Mutating a nanobody against a carboxymuconolactone decarboxylase-like protein

A phenylalanine on a helix, with a glycine-rich loop just beyond it, is the landmark of this site. The target is a carboxymuconolactone decarboxylase-like domain-containing protein from Alphaproteobacteria, and the binder is a nanobody of 119 residues. All structures and effects on binding here are computed, so they are plausible guesses rather than measurements.

Target sequence: MTKDQTTKKAFETAAKLFGGDMPKTGAPKIFGEASFAHIYGEIWPRAGLDLKTRSLITVAALVATNKPEELAIHLKGALNMGWTQDQLAELMLHLSYYAGFPSGIEGAKVLADICRDGG

Starting nanobody: QVQLVESGGGLVQPGGSLRLSCAASGFTFSIDNMYWVRQAPGKGPEWLSHMNLRKGTAKYTDSVKGRFTISRDNAKNTLYLQMNSLKPDDTAVYYCVALIKENGDEVYWGQGTQVTVSS

Backbone model:
Amino acid sequence: MTKDQTTKKAFETAAKLFGGDMPKTGAPKIFGEASFAHIYGEIWPRAGLDLKTRSLITVAALVATNKPEELAIHLKGALNMGWTQDQLAELMLHLSYYAGFPSGIEGAKVLADICRDGG
Amino acid sequence: QVQLVESGGGLVQPGGSLRLSCAASGFTFSIDNMYWVRQAPGKGPEWLSHMNLRKGTAKYTDSVKGRFTISRDNAKNTLYLQMNSLKPDDTAVYYCVALIKENGDEVYWGQGTQVTVSS
Repeated sequence: MTKDQTTKKAFETAAKLFGGDMPKTGAPKIFGEASFAHIYGEIWPRAGLDLKTRSLITVAALVATNKPEELAIHLKGALNMGWTQDQLAELMLHLSYYAGFPSGIEGAKVLADICRDGG
Repeated sequence: QVQLVESGGGLVQPGGSLRLSCAASGFTFSIDNMYWVRQAPGKGPEWLSHMNLRKGTAKYTDSVKGRFTISRDNAKNTLYLQMNSLKPDDTAVYYCVALIKENGDEVYWGQGTQVTVSS
């Protein structure tokens, strides 16, 4: 793929994942274009795992590593991919036993905030 | 077959205004996801605004919030982007993009319209 094709693919993948909740460019400028194109144009579209599965894995990693700003973005994506609020709450409970209760509780709070604000 | 045709671009001085139009055909103009996206030379695509055509709700990225307004005319199957207070940094090709989930998450792009903001 050319750079232009990879960049368009990245937007298309992000649009499918996030719908109307497209993420802001949050990384410093030296990360921005290259990481977006690689993440969403090359990694997420790989056939080995589908978008819905990749979304849930990403949420789990962000809960476990305590990244609430990025978690909020990817929880919106997970809801858009068809994970229900109840399923994501179940995930937070599950992760509390493996990543610690503070992490799981924080994840559950971020989920509740997202569903209340834009539901 | 889906077609998106943008128009309304051109050369404008800083502080000026333009209204972009996107004439849509080949699908029911009630889909969940229509976007305005721009791409400056040498950069990746930047989403600007999203409209859920079914609900009529609109969202904006921070860099254009308060200056740009997305709207629609369902009778004409047309999406609009009103751009006010234009800055040189707004210079780009502007695309209308549709994500049509009823066709298995198909993404369609217009040809783009050039906007140049220069003294």

Numbering runs sequentially along each chain, without an antibody scheme. At the start, target F11 lies against binder Y35, V37, P45, W47, V97 and W109. Further along the helix, target E12 and K16 meet the binder's CDR3, while the target loop containing G19, G20 and D21 faces CDR1 and CDR2. Each variant is made from the best design so far, called the working design.

Judged against the starting nanobody, H50T/K59Y confers improved predicted binding. In CDR2, T50 keeps the histidine's contact with target G20 and adds a hydrogen bond to its backbone. Y59 gives up a salt bridge to target D21 and lies against G20 and D21. Glycine leaves its backbone accessible, which may suit a short hydroxyl side chain and a flat ring, though neither mutation can be credited alone. Both enter the working design.

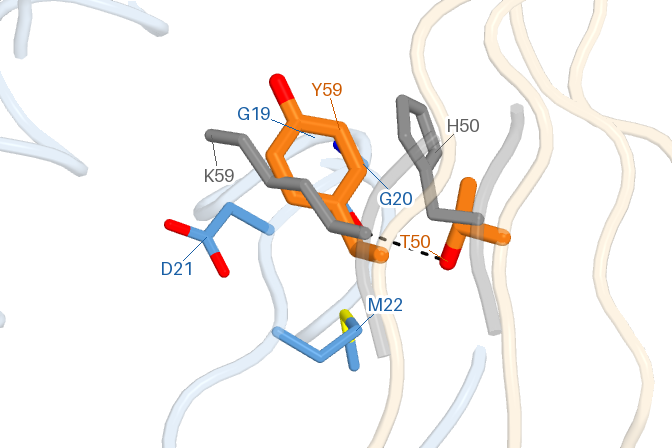
H50T and K59Y beside target G19 to M22, with old side chains gray, new ones orange and target residues blue. The close-ups each come from a single predicted structure, whose polar contacts are dashed; some don't hold up in repeat predictions, and the text doesn't count them.

All told, the T50H/Y59K/D105P variant is predicted to bind more weakly. The restored H50 and K59 both bond to target D21, but the threonine's hydrogen bond to G20 is gone. In CDR3, proline touches target K16 as the aspartate did. Undoing the earlier gain could account for the loss, so the proline's own effect is unclear.

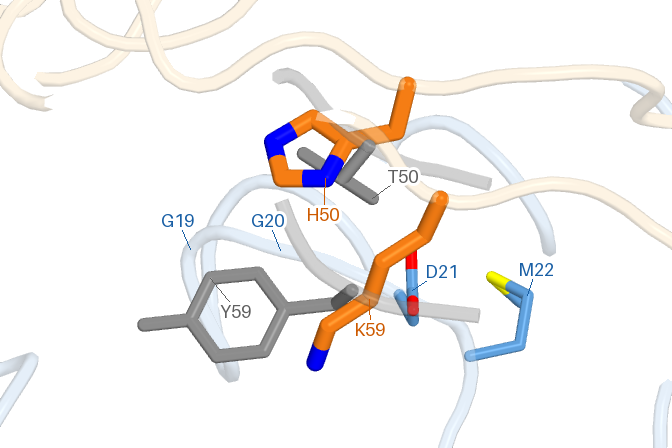
T50H and Y59K beside target G19, G20, D21 and M22.

Relative to the working design, N33H/L99F/V107H is expected to bind far worse. In CDR1, N33 only grazed the target loop, whereas H33 hydrogen-bonds to D21. In CDR3, F99 reaches beyond target K16 to G19 and G20, and H107 touches K16 as well as E12. The nanobody shifts, and its Y35 loses target F11, A15 and G19. The larger rings may crowd the loop, making new contacts at the expense of existing ones.

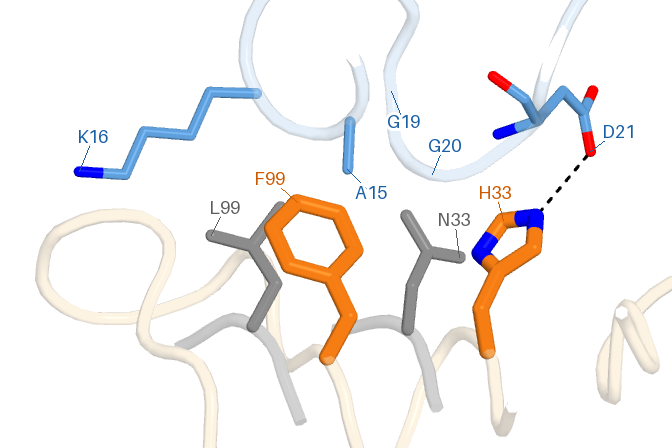
N33H and L99F with target A15, K16 and G19 to D21.

Were the binder to take on L99R/D105L, the predicted result would be a loss of binding. Both original CDR3 residues rest against target K16. R99 instead hydrogen-bonds to target N80 and the backbone of A15 and K16, while L105 adds contact with M81. These gains do not explain the loss, although placing a positive charge near a lysine while removing a negative one may be costly.

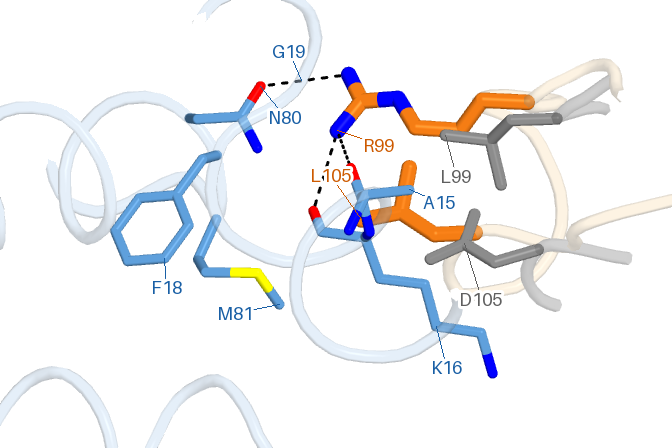
L99R and D105L among target A15, K16, F18, G19, N80 and M81.

The N33L/Y35L/V107H variant's affinity is estimated to be higher than that of the working design. L33 settles on target A15 and G19, where asparagine made little contact. L35 keeps A15 but gives up the tyrosine's contacts with target F11 and M22 and its hydrogen bond to G19, whose backbone now bonds to binder N52. H107 adds a hydrogen bond to target E12, which valine cannot make.

The leucines plausibly suit the small nonpolar patch around target A15, even though binder V97 and W109 also lose touch with F11. Notice that V107H has now appeared in both a losing and a winning combination, so a group's result says little about any one member. All three mutations join H50T/K59Y in the working design.

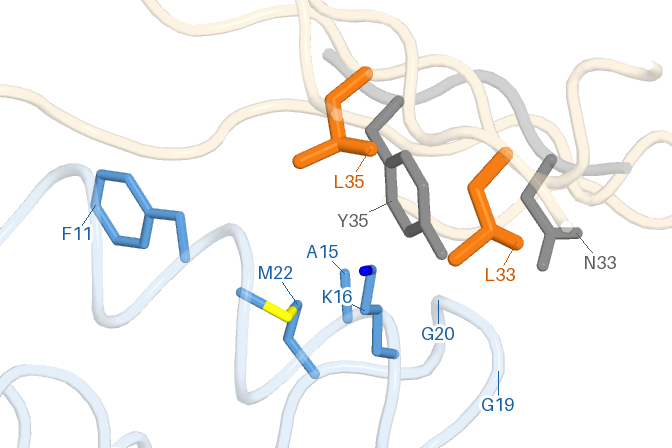
N33L and Y35L near target F11, A15, G19 and M22.

Judged against this new working design, S30D/E102K confers essentially no change in predicted binding. Neither binder position, in CDR1 and CDR3 respectively, has a lasting contact with the target before or after, which probably explains why even a charge reversal passes unnoticed. Neither mutation is kept.

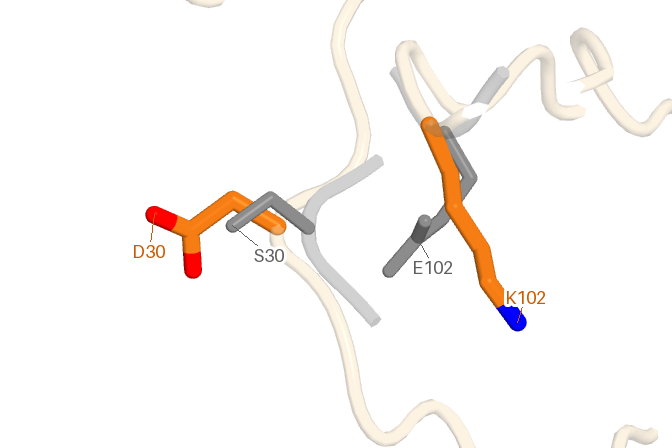
S30D and E102K, with no target residue near enough to draw.

All told, the S30D/E106D variant is predicted to bind about as well, and is not adopted. Binder position 30 stays clear of the target, and shortening residue 106 removes a glancing contact with target K16. That lysine loses its salt bridge to binder D105 but gains a hydrogen bond to the backbone of binder G104, perhaps an even exchange.

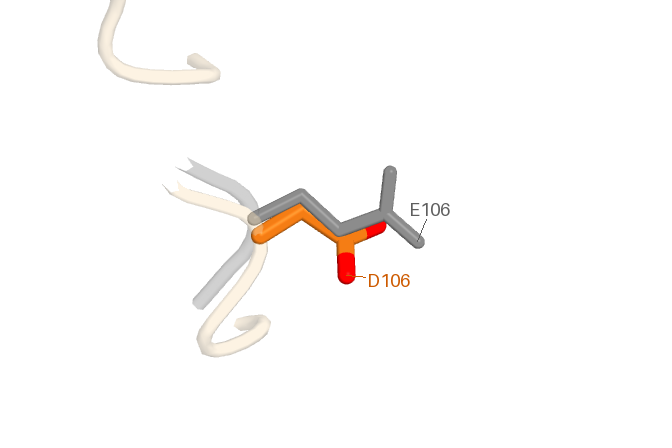
E106D, with no target residue within drawing range.

Relative to the working design, L33E/Y59L is expected to bind far worse. The variant cannot be placed reliably on the target, so its contacts are unknown. Glutamate would put a charge where leucine covered target A15 and G19, and L59 would remove the ring lying along G20 and D21. Either could contribute.

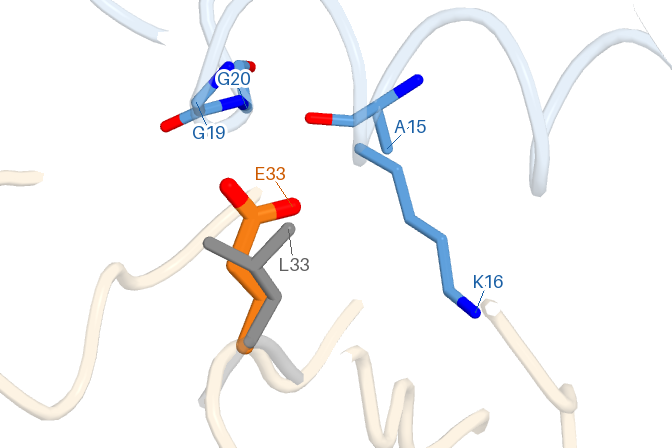
L33E overlaid on the working design's pose, near target A15, K16, G19 and G20.

Were the binder to take on T28E/D32E/R54K, the modelled result would be little change in binding. The CDR1 positions 28 and 32 engage the target in neither form, and K54 in CDR2 loses only the arginine's faint touch on target N80. These positions seem peripheral, and the working design stays as it is.

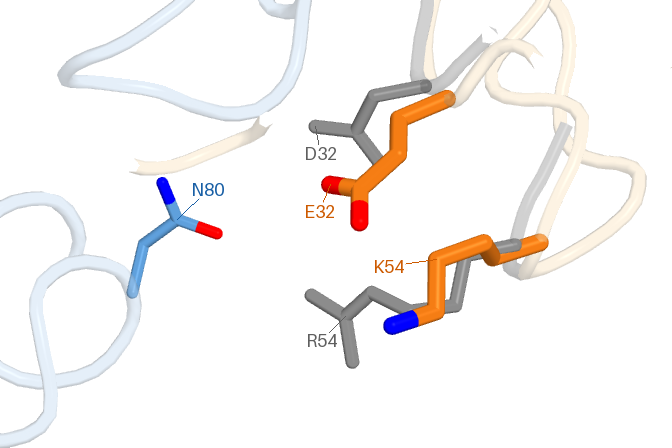
R54K and D32E, shown with target N80.

The L35I/N52D variant's affinity is estimated to be far lower than that of the working design. Isoleucine branches closer to the backbone than leucine and scarcely reaches target A15. D52 loses the hydrogen bond to the backbone of target G19. Asparagine can donate a hydrogen bond to a backbone carbonyl and charged aspartate cannot, so both conservative-looking mutations may remove something useful.

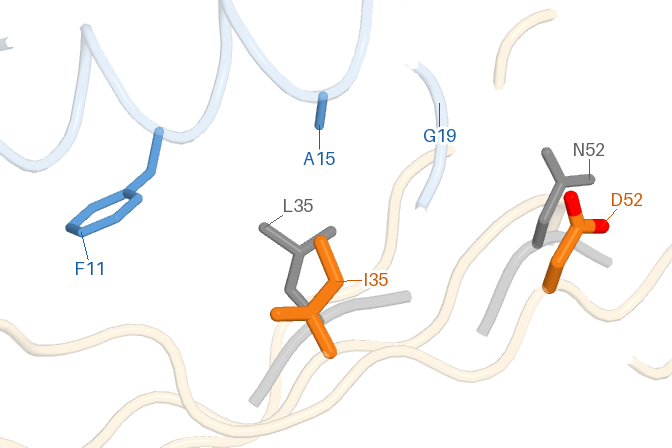
L35I and N52D with target F11, A15 and G19.

Judged against the working design, T50H/L99N confers greatly diminished predicted binding. No dependable arrangement of the complex emerges. The mutations remove the threonine that bonds to target G20 and the leucine that now rests against target E12, but their shares of the loss cannot be separated.

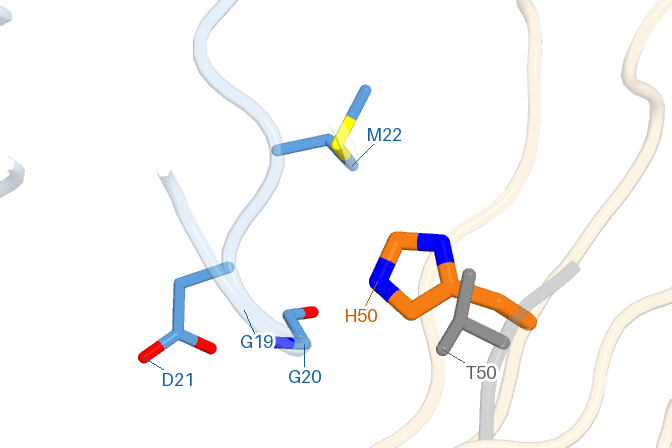
T50H beside target G19, G20, D21 and M22.

All told, the L35K/D105K variant is predicted to bind much more weakly. Its position on the target is uncertain, leaving only the old contacts as a guide. K35 would bring a charge to nonpolar target A15, and K105 would turn a salt bridge with target K16 into likely repulsion.

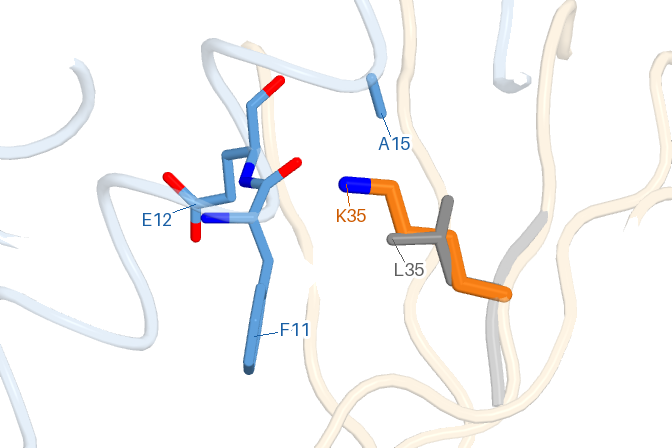
L35K superimposed on the working design's pose, with target F11, E12 and A15.

Relative to the working design, L35Y/Y59K/H107V is expected to bind worse. Y35 recovers target F11, M22 and the bond to G19, and K59 recovers its salt bridge to D21. However, V107 cannot hydrogen-bond to target E12, binder L33 leaves A15, and binder Q39 and P45 leave target D4. Fuller coverage of F11 apparently does not offset the other changes.

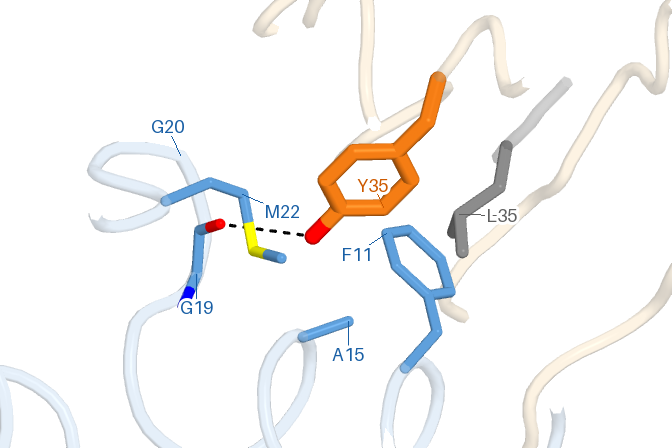
L35Y among target F11, A15, G19, G20 and M22.

Were the binder to take on L35W/Y59H, the computed result would be a loss of binding. W35 touches target E12 as well as A15, while binder L99 loses its contact with E12. H59 lies on target G20 and D21 much as tyrosine did. The bulky tryptophan may displace its neighbour, although a cost from the histidine cannot be excluded.

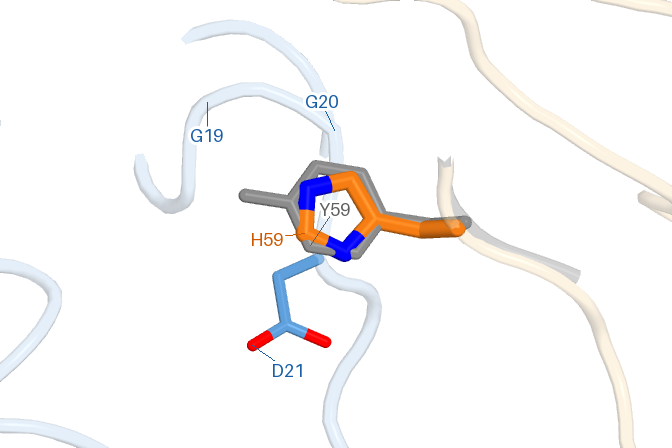
Y59H beside target G19, G20 and D21.

The L33H/Y59K variant's affinity is estimated to be far below that of the working design. There is no trustworthy pose from which to read new contacts. More polar residues replace the leucine on target A15 and G19 and the tyrosine on G20 and D21, so lost packing is a reasonable guess.

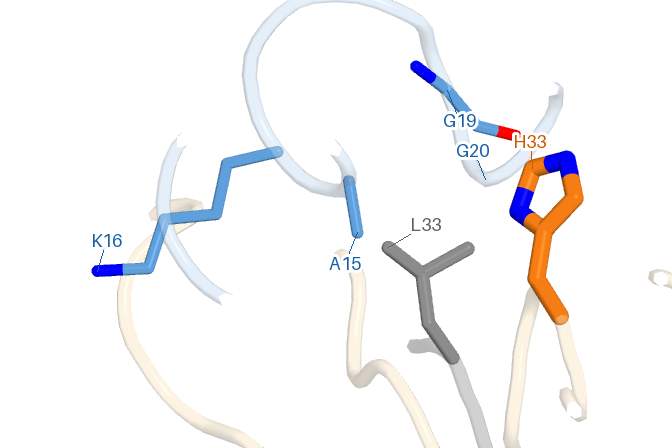
L33H near target A15, K16, G19 and G20.

Judged against the working design, Y59S/E106L confers no appreciable change in predicted binding. Serine hydrogen-bonds to target D21 and the backbone of G20, perhaps compensating for the missing ring. L106 loses the glutamate's marginal contact with target K16. The salt bridge from binder D105 to K16 also disappears, as does the contact of binder L33 with G19, suggesting that neither is indispensable. The mutations are not carried forward.

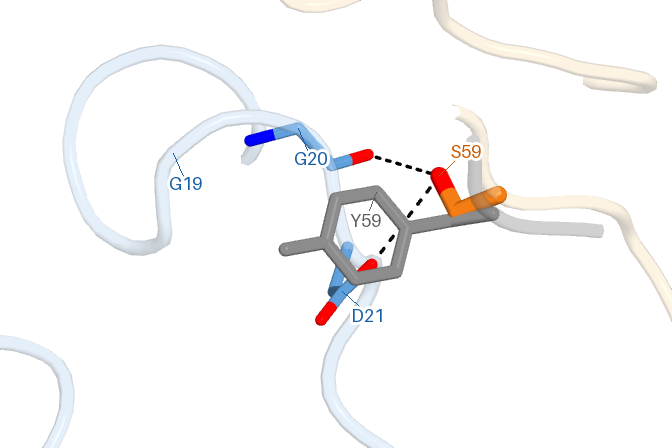
Y59S beside target G19, G20 and D21.

All told, the K55Y/D105K/E106D variant is predicted to bind far more weakly, and it finds no reliable placement. Binder K55 and E106 only brushed target N80 and K16 respectively, whereas D105 paired with K16. Since E106D was tolerated earlier, suspicion falls on the charge reversal at 105, though the new tyrosine in CDR2 may also matter.

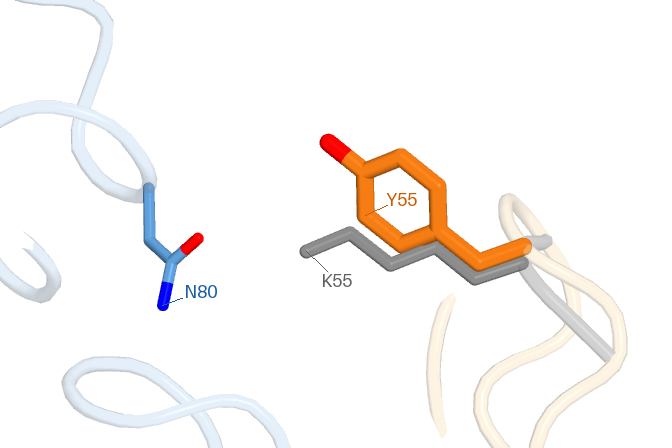
K55Y, shown with target N80.

The best design overall is N33L/Y35L/H50T/K59Y/V107H. It is predicted to bind far better than the starting nanobody, with moderate confidence in the modelled interface.

Final nanobody: QVQLVESGGGLVQPGGSLRLSCAASGFTFSIDLMLWVRQAPGKGPEWLSTMNLRKGTAYYTDSVKGRFTISRDNAKNTLYLQMNSLKPDDTAVYYCVALIKENGDEHYWGQGTQVTVSS

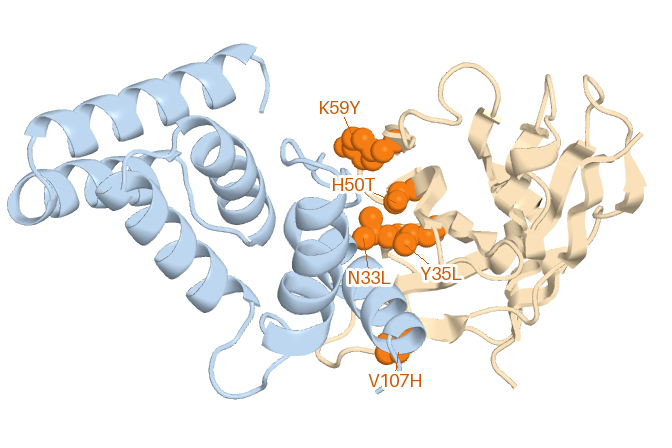
The final complex, with the target pale blue, the binder pale orange and side chains that differ from the start as orange spheres.

The predictions favor a binder that covers the target's helix with nonpolar side chains and hydrogen-bonds to the backbone of the adjoining loop. Because every variant combines mutations, the preferences at single positions are inferences. Leucines at binder positions 33 and 35 suit target A15, while T50 and N52 bond to target G20 and G19. Binder position 59 does well with tyrosine along G20 and D21, and serine appears acceptable. In CDR3, L99 and H107 meet target E12, and D105 faces K16. The unchanged framework supplies V37 and W47 on target F11, Q39 and P45 near D4, W109 on K8 and E12, and D62 opposite K24.

The predictions disfavor variants with histidine or glutamate at binder position 33, a charged, aromatic or beta-branched residue at 35, histidine at 50, aspartate at 52, or lysine at 59. Replacing L99 or D105 also accompanies losses, with consistently large ones when lysine at 105 confronts target K16. Mutations at the outlying binder positions 28, 30, 32, 54, 102 and 106 are expected to offer little.